User: My target is acetylglutamate kinase from Brachyspira hyodysenteriae, possibly a single domain of it.

Target sequence: MENISNRDKALILNQALPYIQKYTGKTVVIKYGGSAMENPELKKKVMSDVALLSTVGINVIVVHGGGKDITAMLNKIGKESKFINGLRYTDSETAEVVKMVLAGKVNKDLVASLENCGGKCLGICGIDGKMFKVSKYKGDDDLGFVGDVDHVDTDLLNTIITNKYIPIVATIGCDDEGNVYNINADTAAARIAESLKAETLIYMTDTPGLLKDKDDENTLISQINIKDIDNLIKDGTISGGMIPKVKHCIDAVENGVSKVFIIDGRLCHSLLIEMFTDEGIGTMFHKD

Starting 63-residue minibinder: MKPGEPLTLEEVQRRLEAIARAGSKREAVARYSELLDLINASPDAEDRVIFLWKVAVFSAQHS

Folding the sequences together gives this model.
């Protein structure tokens, strides 16, 4: 029995046409993590929202890590986690655990959840189709098998999207010698979005976004032109652990991503609110 | 709206009007979240799409 009449559906779709044209066929990359991934009730709601985004014609790509799941598995096998400046030191044995946990356990749990919400999806990682061209991490610390993504080959992602599946991407890759590398999920999401020239990259975080006053959520900065970022760093508005994430946002915008968002993934339906309401809930980064 | 009844366009409109009367952004976001719970609970995928577009149109007209 039809709940909404065909006449009312046509009326709403006619009114929505400018917004349909804005979103349909556009690519949105979501870096999925934090409380939105760790809280079972939020996870279910986020997967349902992802299915709805896909249903309205958006080409959604979900990129995820799983640091807590890696730590838990290492503990089960009696291997201690080591961190250098907050980054996981990854010897060969740890890299094998990372592969199994991210591409198996975490990835397929998300696939199952999204399928149960009516989304058609396919779990992959950067090894599949040699999607990630990887080299050893270029930072100052030796982190073992932690890698940087030098290039993203978009053929596999485009094939999946063209066939109306939602890619769910675990952030591991390999080199030409078969070594498995752990890849920072924020970095991987940015590289994917850049390579696809995505309309939108969304970082789901445990923060409200950028606040002028860290103690007052009413001071949320809704939009930032990336040309203004240096001044915000100089005056202390952007500090500490937020600096690396903002730098990822700047790089992504400079490299062709139209809009980059930091949103509070702790809030129910944060993806839908940010994308479909003018109020929004996070911080958008853009250029002229 | 009573428990067990399907979400209707009239109920969506009424909730959107209440969002427009919210006294703060925090209150508006909370009301959007409640409405989106109802939309996602709707069993018909086409209805969910239509309701979402109605939200987007209303938000753009009242911003």
């Amino acid at each position: 029995m039809e709940n909404i009449s065909n006449r009312d559906k046509a009326l709403i779709l006619n009114q929505a046409l400018p917004y349909i044209q804005k979103y349909t066929g556009k690519t949105v990359v979501i870096k999925y993590g934090g409380s939105a991934m760790e809280n079972p009730e939020l996870k279910k709601k986020v997967m349902s929202d992802v299915a709805l985004l896909s249903t309205v014609g958006i080409n959604v790509i979900v990129v995820h890590g799983g640091g807590k799941d890696i730590t838990a598995m290492l503990n089960k096998i009696g291997k201690e986690s080591k961190f250098i400046n907050g980054l996981r030191y990854t010897d060969s044995e740890t890299a094998e655990v990372v592969k199994m946990v991210l591409a198996g356990k975490v990835n397929k749990d998300l696939v199952a959840s999204l399928e149960n919400c009516g989304g058609k999806c396919l779990g992959i990682c950067g090894i599949d189709g040699k999607m990630f061209k990887v080299s050893k991490y270029k930072g100052d610390d030796d982190l073992g098998f932690v890698g940087d993504v030098d290039h993203v080959d978009t053929d596999l992602l485009n094939t999946i999207i063209t066939n109306k599946y939602i890619p769910i991407v675990a952030t591991i890759g390999c080199d030409d010698e078969g070594n498995v590398y752990n890849i920072n999920a924020d970095t991987a999401a940015a590289r994917i979005a850049e390579s696809l020239k995505a309309e939108t990259l969304i970082y789901m975080t445990d923060t409200p976004g950028l606040l002028k006053d860290k103690d007052d959520e009413n001071t949320l900065i809704s939009q930032i032109n990336i040309k203004d970022i240096d001044n915000l760093i100089k005056d202390g508005t952007i500090s500490g652990g937020m600096i690396p994430k903002v730098k990822h946002c700047i790089d992504a915008v400079e490299n062709g991503v139209s809009k980059v968002f930091i949103i509070d993934g702790r809030l129910c339906h944060s993806l839908l609110i940010e994308m479909f309401t003018d109020e929004g809930i996070g911080t958008m980064f853009h250029k002229d | 709206m009573k428990p067990g009844e399907p979400l209707t366009l009239e109920e969506v409109q009424r909730r959107l009007e209440a969002i427009a009367r919210a006294g703060s952004k925090r209150e508006a976001v909370a009301r959007y979240s409640e409405l989106l719970d109802l939309i996602n609970a709707s069993p018909d995928a086409e209805d969910r799409v239509i309701f979402l577009w109605k939200v987007a149109v209303f938000s753009a007209q009242h911003s």

Where does the binder sit?

Reply: Its second and third helices cover a largely hydrophobic, helical surface and the target loop from Thr277 to Ile281. All structures and binding outcomes here are computed predictions, not measurements. Each mutant is compared with the template, the best design so far.

User: Binder Tyr32 touches target Ile273 and Thr277 and hydrogen-bonds to Glu279, while binder Leu36 meets target His269, Leu272 and Ile273. What does p.Tyr32Val + p.Leu36Val do?

Reply: It is predicted to impair binding greatly. The valines reach only target Ile273 and His269, respectively, and are probably too short to fill this surface.

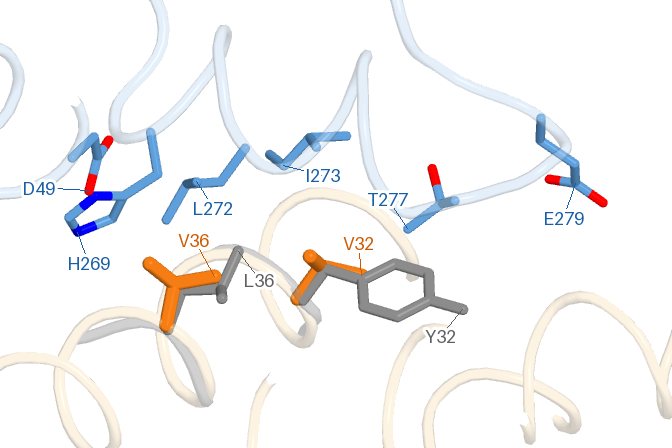
Mutations p.Tyr32Val + p.Leu36Val near target His269, Ile273 and Glu279, with old side chains gray, new ones orange and target residues blue. Each close-up shows one of several predicted models, with close polar atoms joined by dashes; a bond that most other predictions lack is treated as absent in the text.

User: And p.Pro6Ser + p.Val57Met? The proline grazes target Asn3, and the valine lies against target Gln15, Ala16 and Tyr19.

Reply: Predicted binding is essentially unchanged, so the template stays. Serine skims the target's first residues, and methionine keeps valine's partners, suggesting room for a longer side chain.

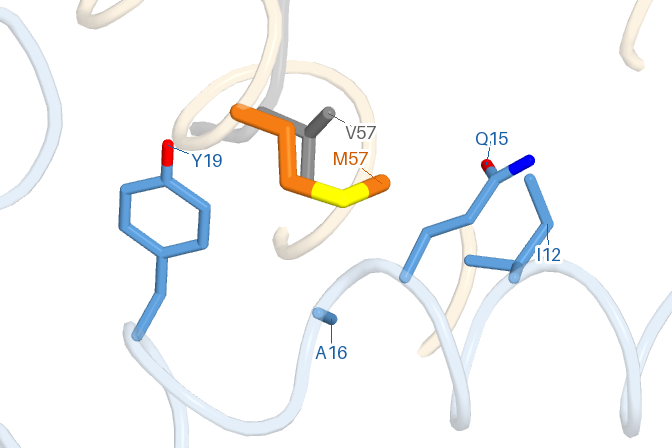
Mutation p.Val57Met beside target Gln15, Ala16 and Tyr19.

User: Binder Trp53 nestles among target Ala16, Tyr19, Ile20, Tyr23, Val56 and Phe276, the last also touching binder Ala56. What about p.Trp53Val + p.Ala56Trp?

Reply: It ranks far lower, with no reliable placement on the target. An emptied pocket, crowding at target Phe276, or both could be responsible.

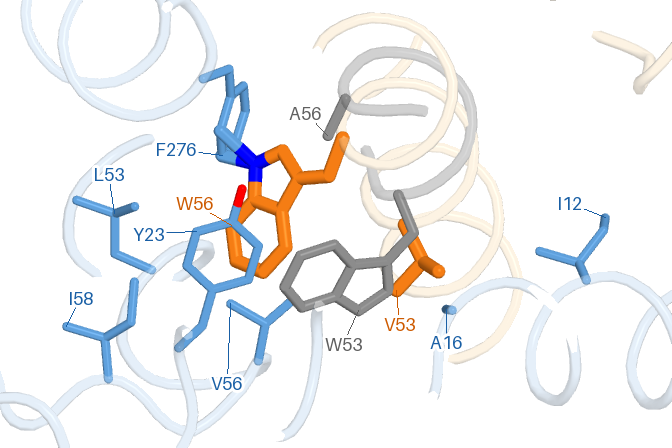
Mutations p.Trp53Val + p.Ala56Trp with target Ala16, Tyr23 and Phe276.

User: How does p.Tyr32His + p.Ile50Leu fare? The tyrosine hydrogen-bonds to target Glu279, and the isoleucine contacts target Ile4, Lys9, Ile12 and Leu13.

Reply: It is a poorer predicted binder. Both replacements keep their packing partners, but the hydrogen bond disappears, and binder Leu9 and Lys54 each lose a contact. Either change in shape may loosen the fit.

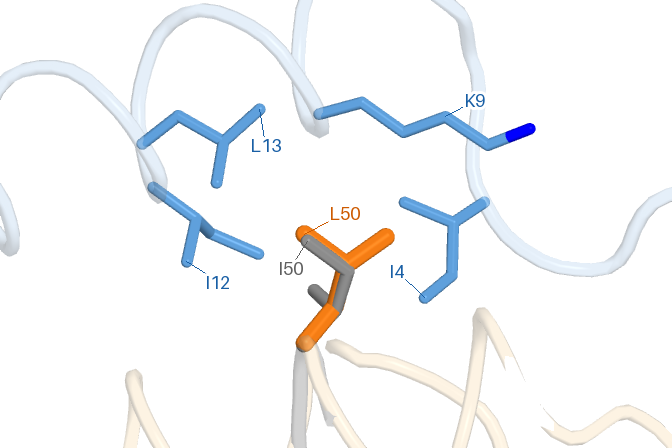
Mutation p.Ile50Leu among target Ile4, Lys9, Ile12 and Leu13.

User: Binder Ser33 hydrogen-bonds to target Cys268's backbone, and binder Leu52 touches target Leu52 and Phe276. What happens with p.Ser33Tyr + p.Leu52Asp?

Reply: The predicted effect is strongly negative, and no dependable complex emerges. Burying a charge among hydrophobic residues is probably costly, and tyrosine may not fit.

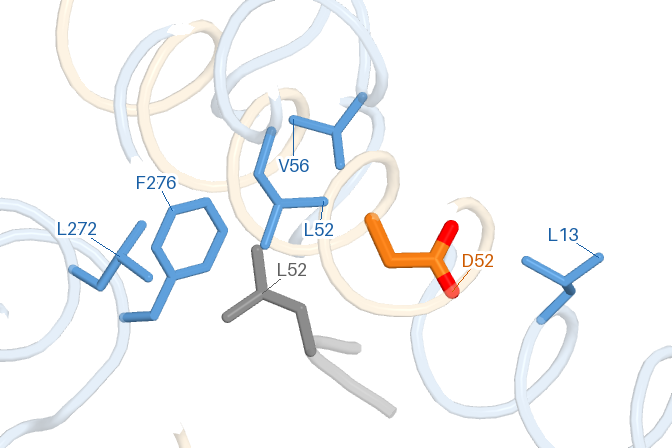
Mutation p.Leu52Asp, overlaid on the template's pose, near target Leu52 and Phe276.

User: What about p.Lys25Ile + p.Leu52Tyr, changing that same leucine and a lysine that hydrogen-bonds to target Glu279's backbone?

Reply: It is predicted to bind more weakly. Isoleucine makes no lasting contact. The new tyrosine additionally reaches target Leu53 and Val56, but binder Tyr32 loses target Glu279, so the extra bulk may shift the neighboring packing.

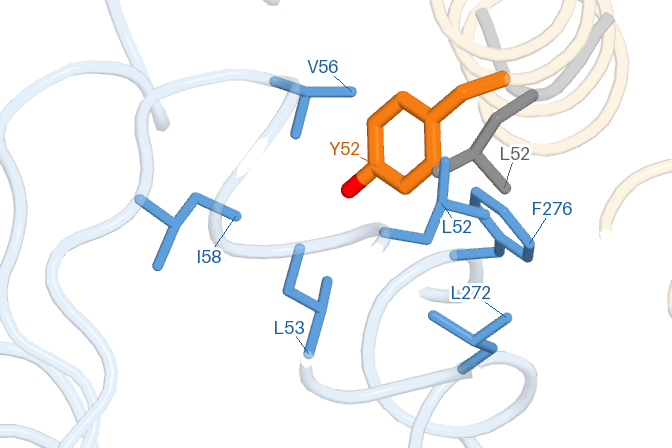
Mutation p.Leu52Tyr with target Leu52, Leu53, Val56 and Phe276.

User: And p.Ser33Leu + p.Arg48Asn? The serine bonds to target Cys268's backbone, and the arginine only brushes target Leu52.

Reply: This mutant ranks much lower, and its position on the target is uncertain. Leucine may be too large so near the target backbone, though losing the arginine could also matter.

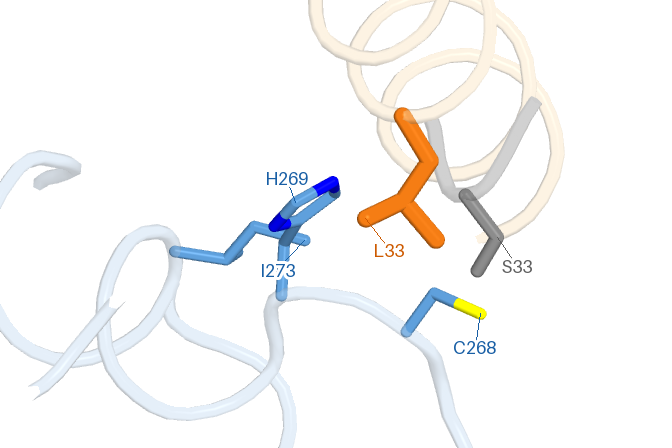
Mutation p.Ser33Leu near target Cys268, His269 and Ile273.

User: Binder Asp37 forms a salt bridge with target Lys45 and a hydrogen bond with His269, while binder Lys25 bonds to target Glu279. What does p.Lys25Leu + p.Asp37Tyr do?

Reply: It is predicted to impair binding severely. Leucine rests against target Glu279, and tyrosine scarcely reaches target His269. The lost polar interactions are a likely cause.

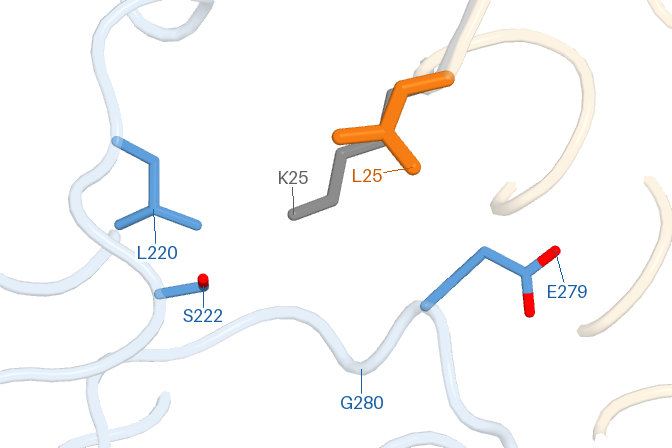
Mutation p.Lys25Leu beside target Glu279 and Gly280.

User: How about p.Lys25Asn + p.Ala28Arg? The lysine has that backbone bond, and the alanine has no stable target contact.

Reply: It is a better predicted binder and becomes the template. Asparagine has no steady partner, and binder Tyr32 loses target Glu279. However, arginine forms a salt bridge with that glutamate and hydrogen-bonds to target Gly280's backbone, plausibly outweighing those losses.

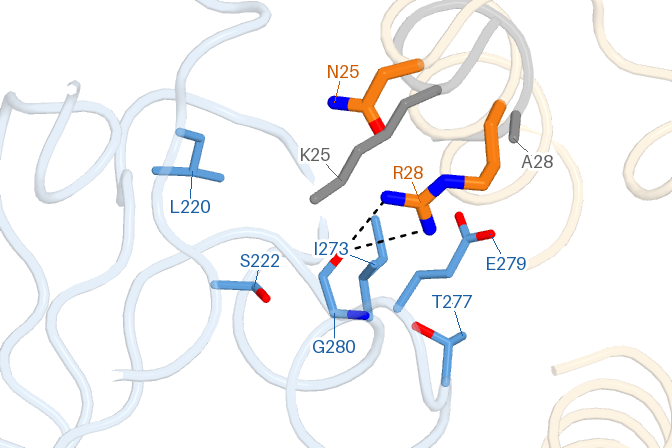
Mutations p.Lys25Asn + p.Ala28Arg near target Glu279 and Gly280.

User: Binder Ser33 still bonds to target Cys268, while binder Asp44, in a loop, has no regular target partner. What of p.Ser33Ala + p.Asp44Ser?

Reply: The predicted effect is positive, and both mutations carry forward. Alanine sits against target Cys268, suggesting that small size matters more there than hydrogen bonding. Binder Ser44 makes no steady contact but could contribute indirectly.

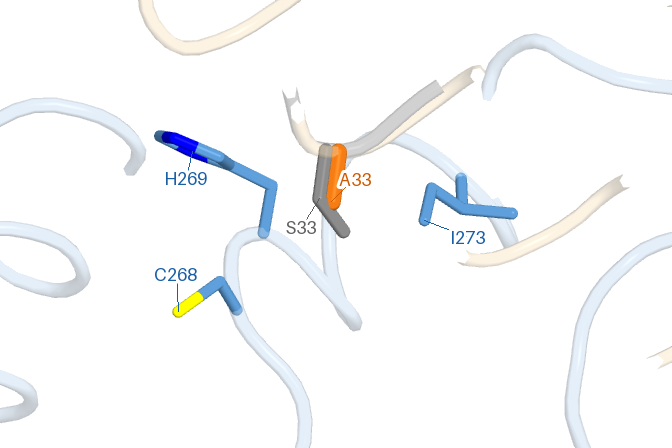
Mutation p.Ser33Ala beside target Cys268 and His269.

User: And p.Phe51Trp + p.Ser59Tyr? The phenylalanine touches target Ile4, and the serine meets target Thr277 and hydrogen-bonds to Asp278 and Glu279.

Reply: It is predicted to bind far more weakly, without a trustworthy bound arrangement. Either larger ring could crowd the interface, and tyrosine probably cannot reproduce serine's short-range bonds.

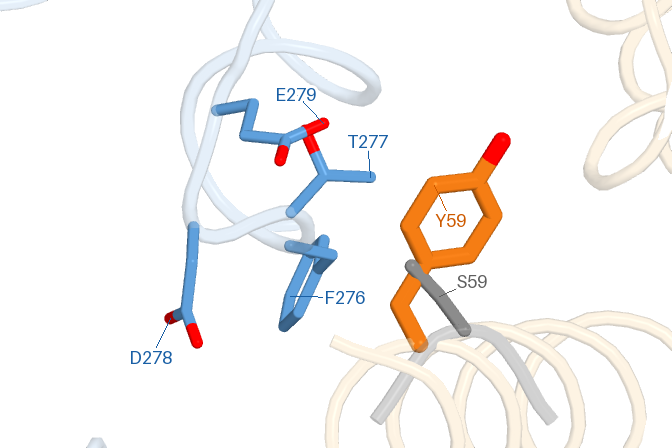
Mutation p.Ser59Tyr with target Thr277, Asp278 and Glu279.

User: Binder Arg28 engages target Glu279 and Gly280. Binder Glu46 forms a salt bridge with target Lys9, close to target Glu2. What does p.Arg28Tyr + p.Glu46Val do?

Reply: It ranks far lower. Tyrosine keeps arginine's partners and adds target Ile273 and Thr277, while valine touches target Lys9 without a salt bridge. The added contacts apparently cannot replace complementary charges.

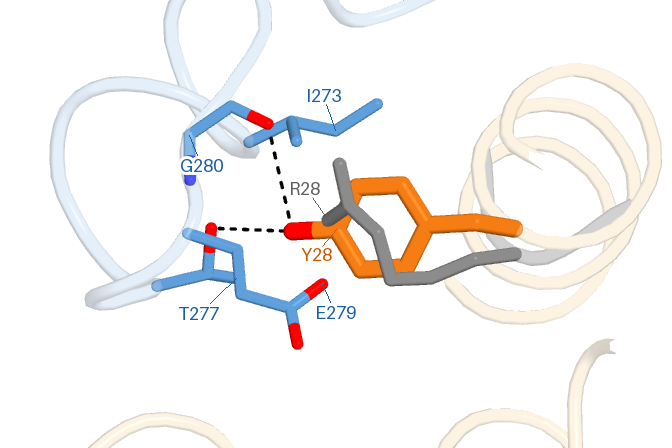
Mutation p.Arg28Tyr near target Ile273, Thr277, Glu279 and Gly280.

User: What about p.Leu9Glu + p.Trp53Phe? The leucine, in the first helix, contacts target Ile4, Asp8 and Ile12, and the tryptophan fills the pocket around target Tyr23.

Reply: This is a much poorer predicted binder. Glutamate gives up that packing and puts a like charge near target Asp8, while phenylalanine misses target Tyr23 and Phe276. Both may contribute.

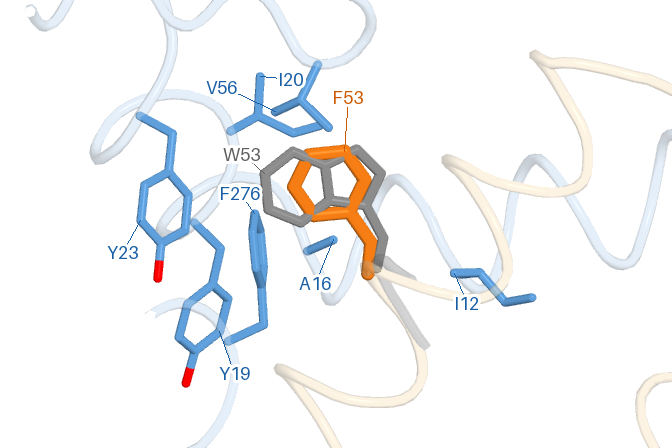
Mutation p.Trp53Phe among target Tyr19, Tyr23 and Phe276.

User: Binder Val49 touches target Thr55 and Val56, and binder Ala60 touches target Tyr19. How does p.Val49Met + p.Ala60Lys compare?

Reply: It ranks about level, leaving the template unchanged. Methionine keeps only target Val56, and lysine still meets target Tyr19, so both positions seem to tolerate longer side chains.

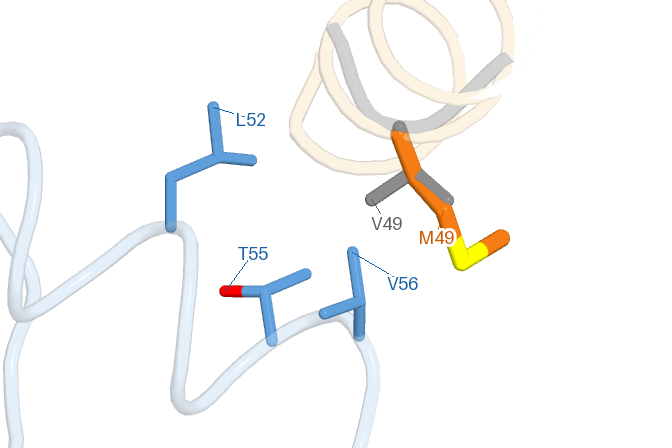
Mutation p.Val49Met beside target Thr55 and Val56.

User: And p.Asp37Leu + p.Leu52Phe? The aspartate pairs with target Lys45 and His269, and binder Leu52 lies against target Leu52 and Phe276.

Reply: The predicted effect is sharply negative. The new leucine loses aspartate's polar bonds. Phenylalanine adds target Val56, but binder Trp53 loses target Phe276 and binder Arg28 leaves the target loop. Lost charge pairing and crowding are both plausible causes.

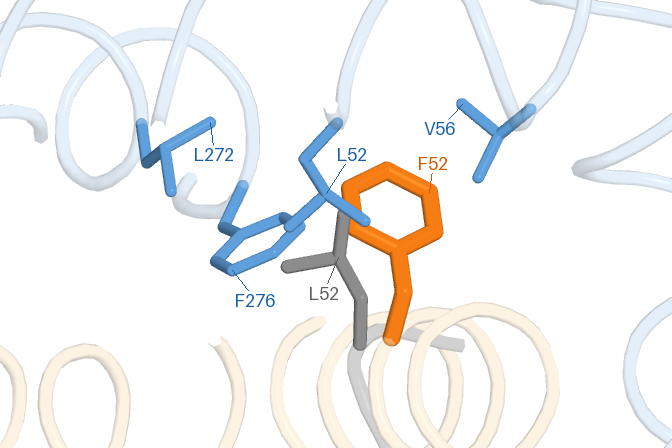
Mutation p.Leu52Phe with target Leu52, Val56 and Phe276.

User: Binder Asn25 has no steady partner, and binder Asn40 hydrogen-bonds to target Asp49. What happens with p.Asn25Lys + p.Asn40Leu?

Reply: It is predicted to bind more tightly and becomes the template. The restored lysine bonds to the backbones of target Glu279 and Gly280, although binder Arg28 loses its bond to the latter. Leucine trades a hydrogen bond for packing against target Ser48 and Leu52. Either mutation could explain the gain.

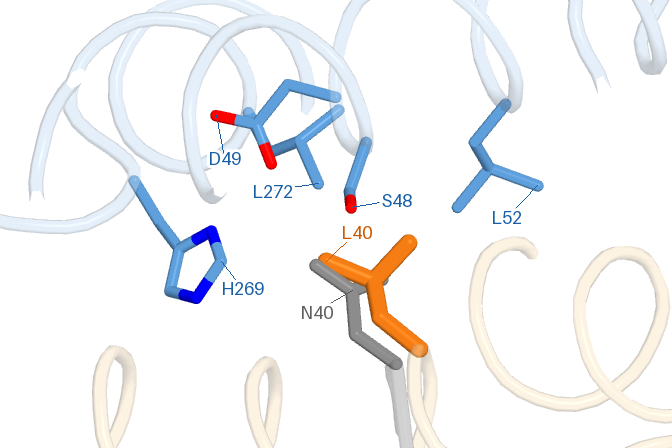
Mutation p.Asn40Leu near target Ser48, Asp49 and Leu52.

User: What about p.Leu7Met + p.Asp47Pro? The leucine grazes target Asn3, and the aspartate hydrogen-bonds to that residue and touches target Ile4.

Reply: It ranks much lower and cannot be placed reliably. Proline cannot make aspartate's side-chain bond and may distort the third helix, but there are no contacts to confirm the cause.

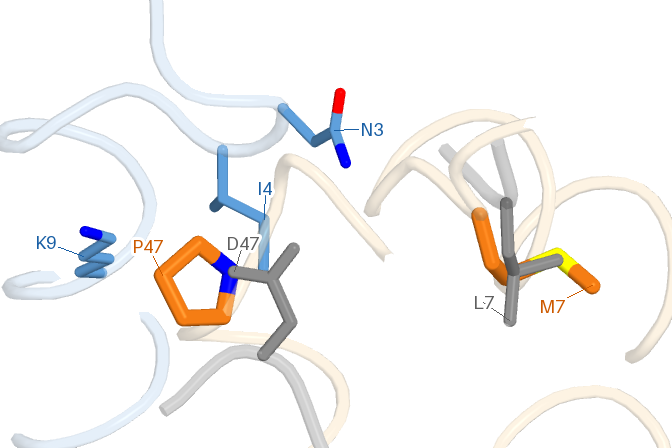
Mutations p.Leu7Met + p.Asp47Pro, overlaid on the template's pose, near target Asn3 and Ile4.

User: Which design ranks highest overall?

Reply: The one carrying p.Ala28Arg + p.Ser33Ala + p.Asn40Leu + p.Asp44Ser. It is a far better predicted binder than the start, with a confidently modelled interface.

Its sequence: MKPGEPLTLEEVQRRLEAIARAGSKRERVARYAELLDLILASPSAEDRVIFLWKVAVFSAQHS

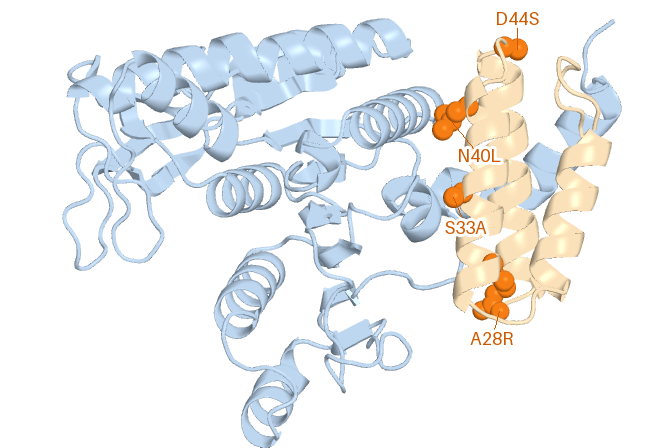
The whole final complex, with the target pale blue, the binder pale orange and side chains differing from the start as orange spheres.

User: What does this target want from a binder?

Reply: The predictions favor a hydrophobic core built on binder Trp53, Ile50, Leu52, Leu36 and Tyr32, flanked by Leu9 and Leu40, with a small residue at position 33. Around it they favor complementary charges: binder Lys25 and Arg28 toward the loop at target Glu279, binder Asp37 toward target Lys45, and binder Glu46 toward target Lys9. Binder positions 49, 57 and 60 appear more permissive.

They disfavor shrinking the core side chains, removing those charge pairs, adding bulk at binder positions 33, 51, 52 or 59, and placing acids at 9 or 52 or proline at 47. Because the mutations come in pairs, each single-position preference remains an inference.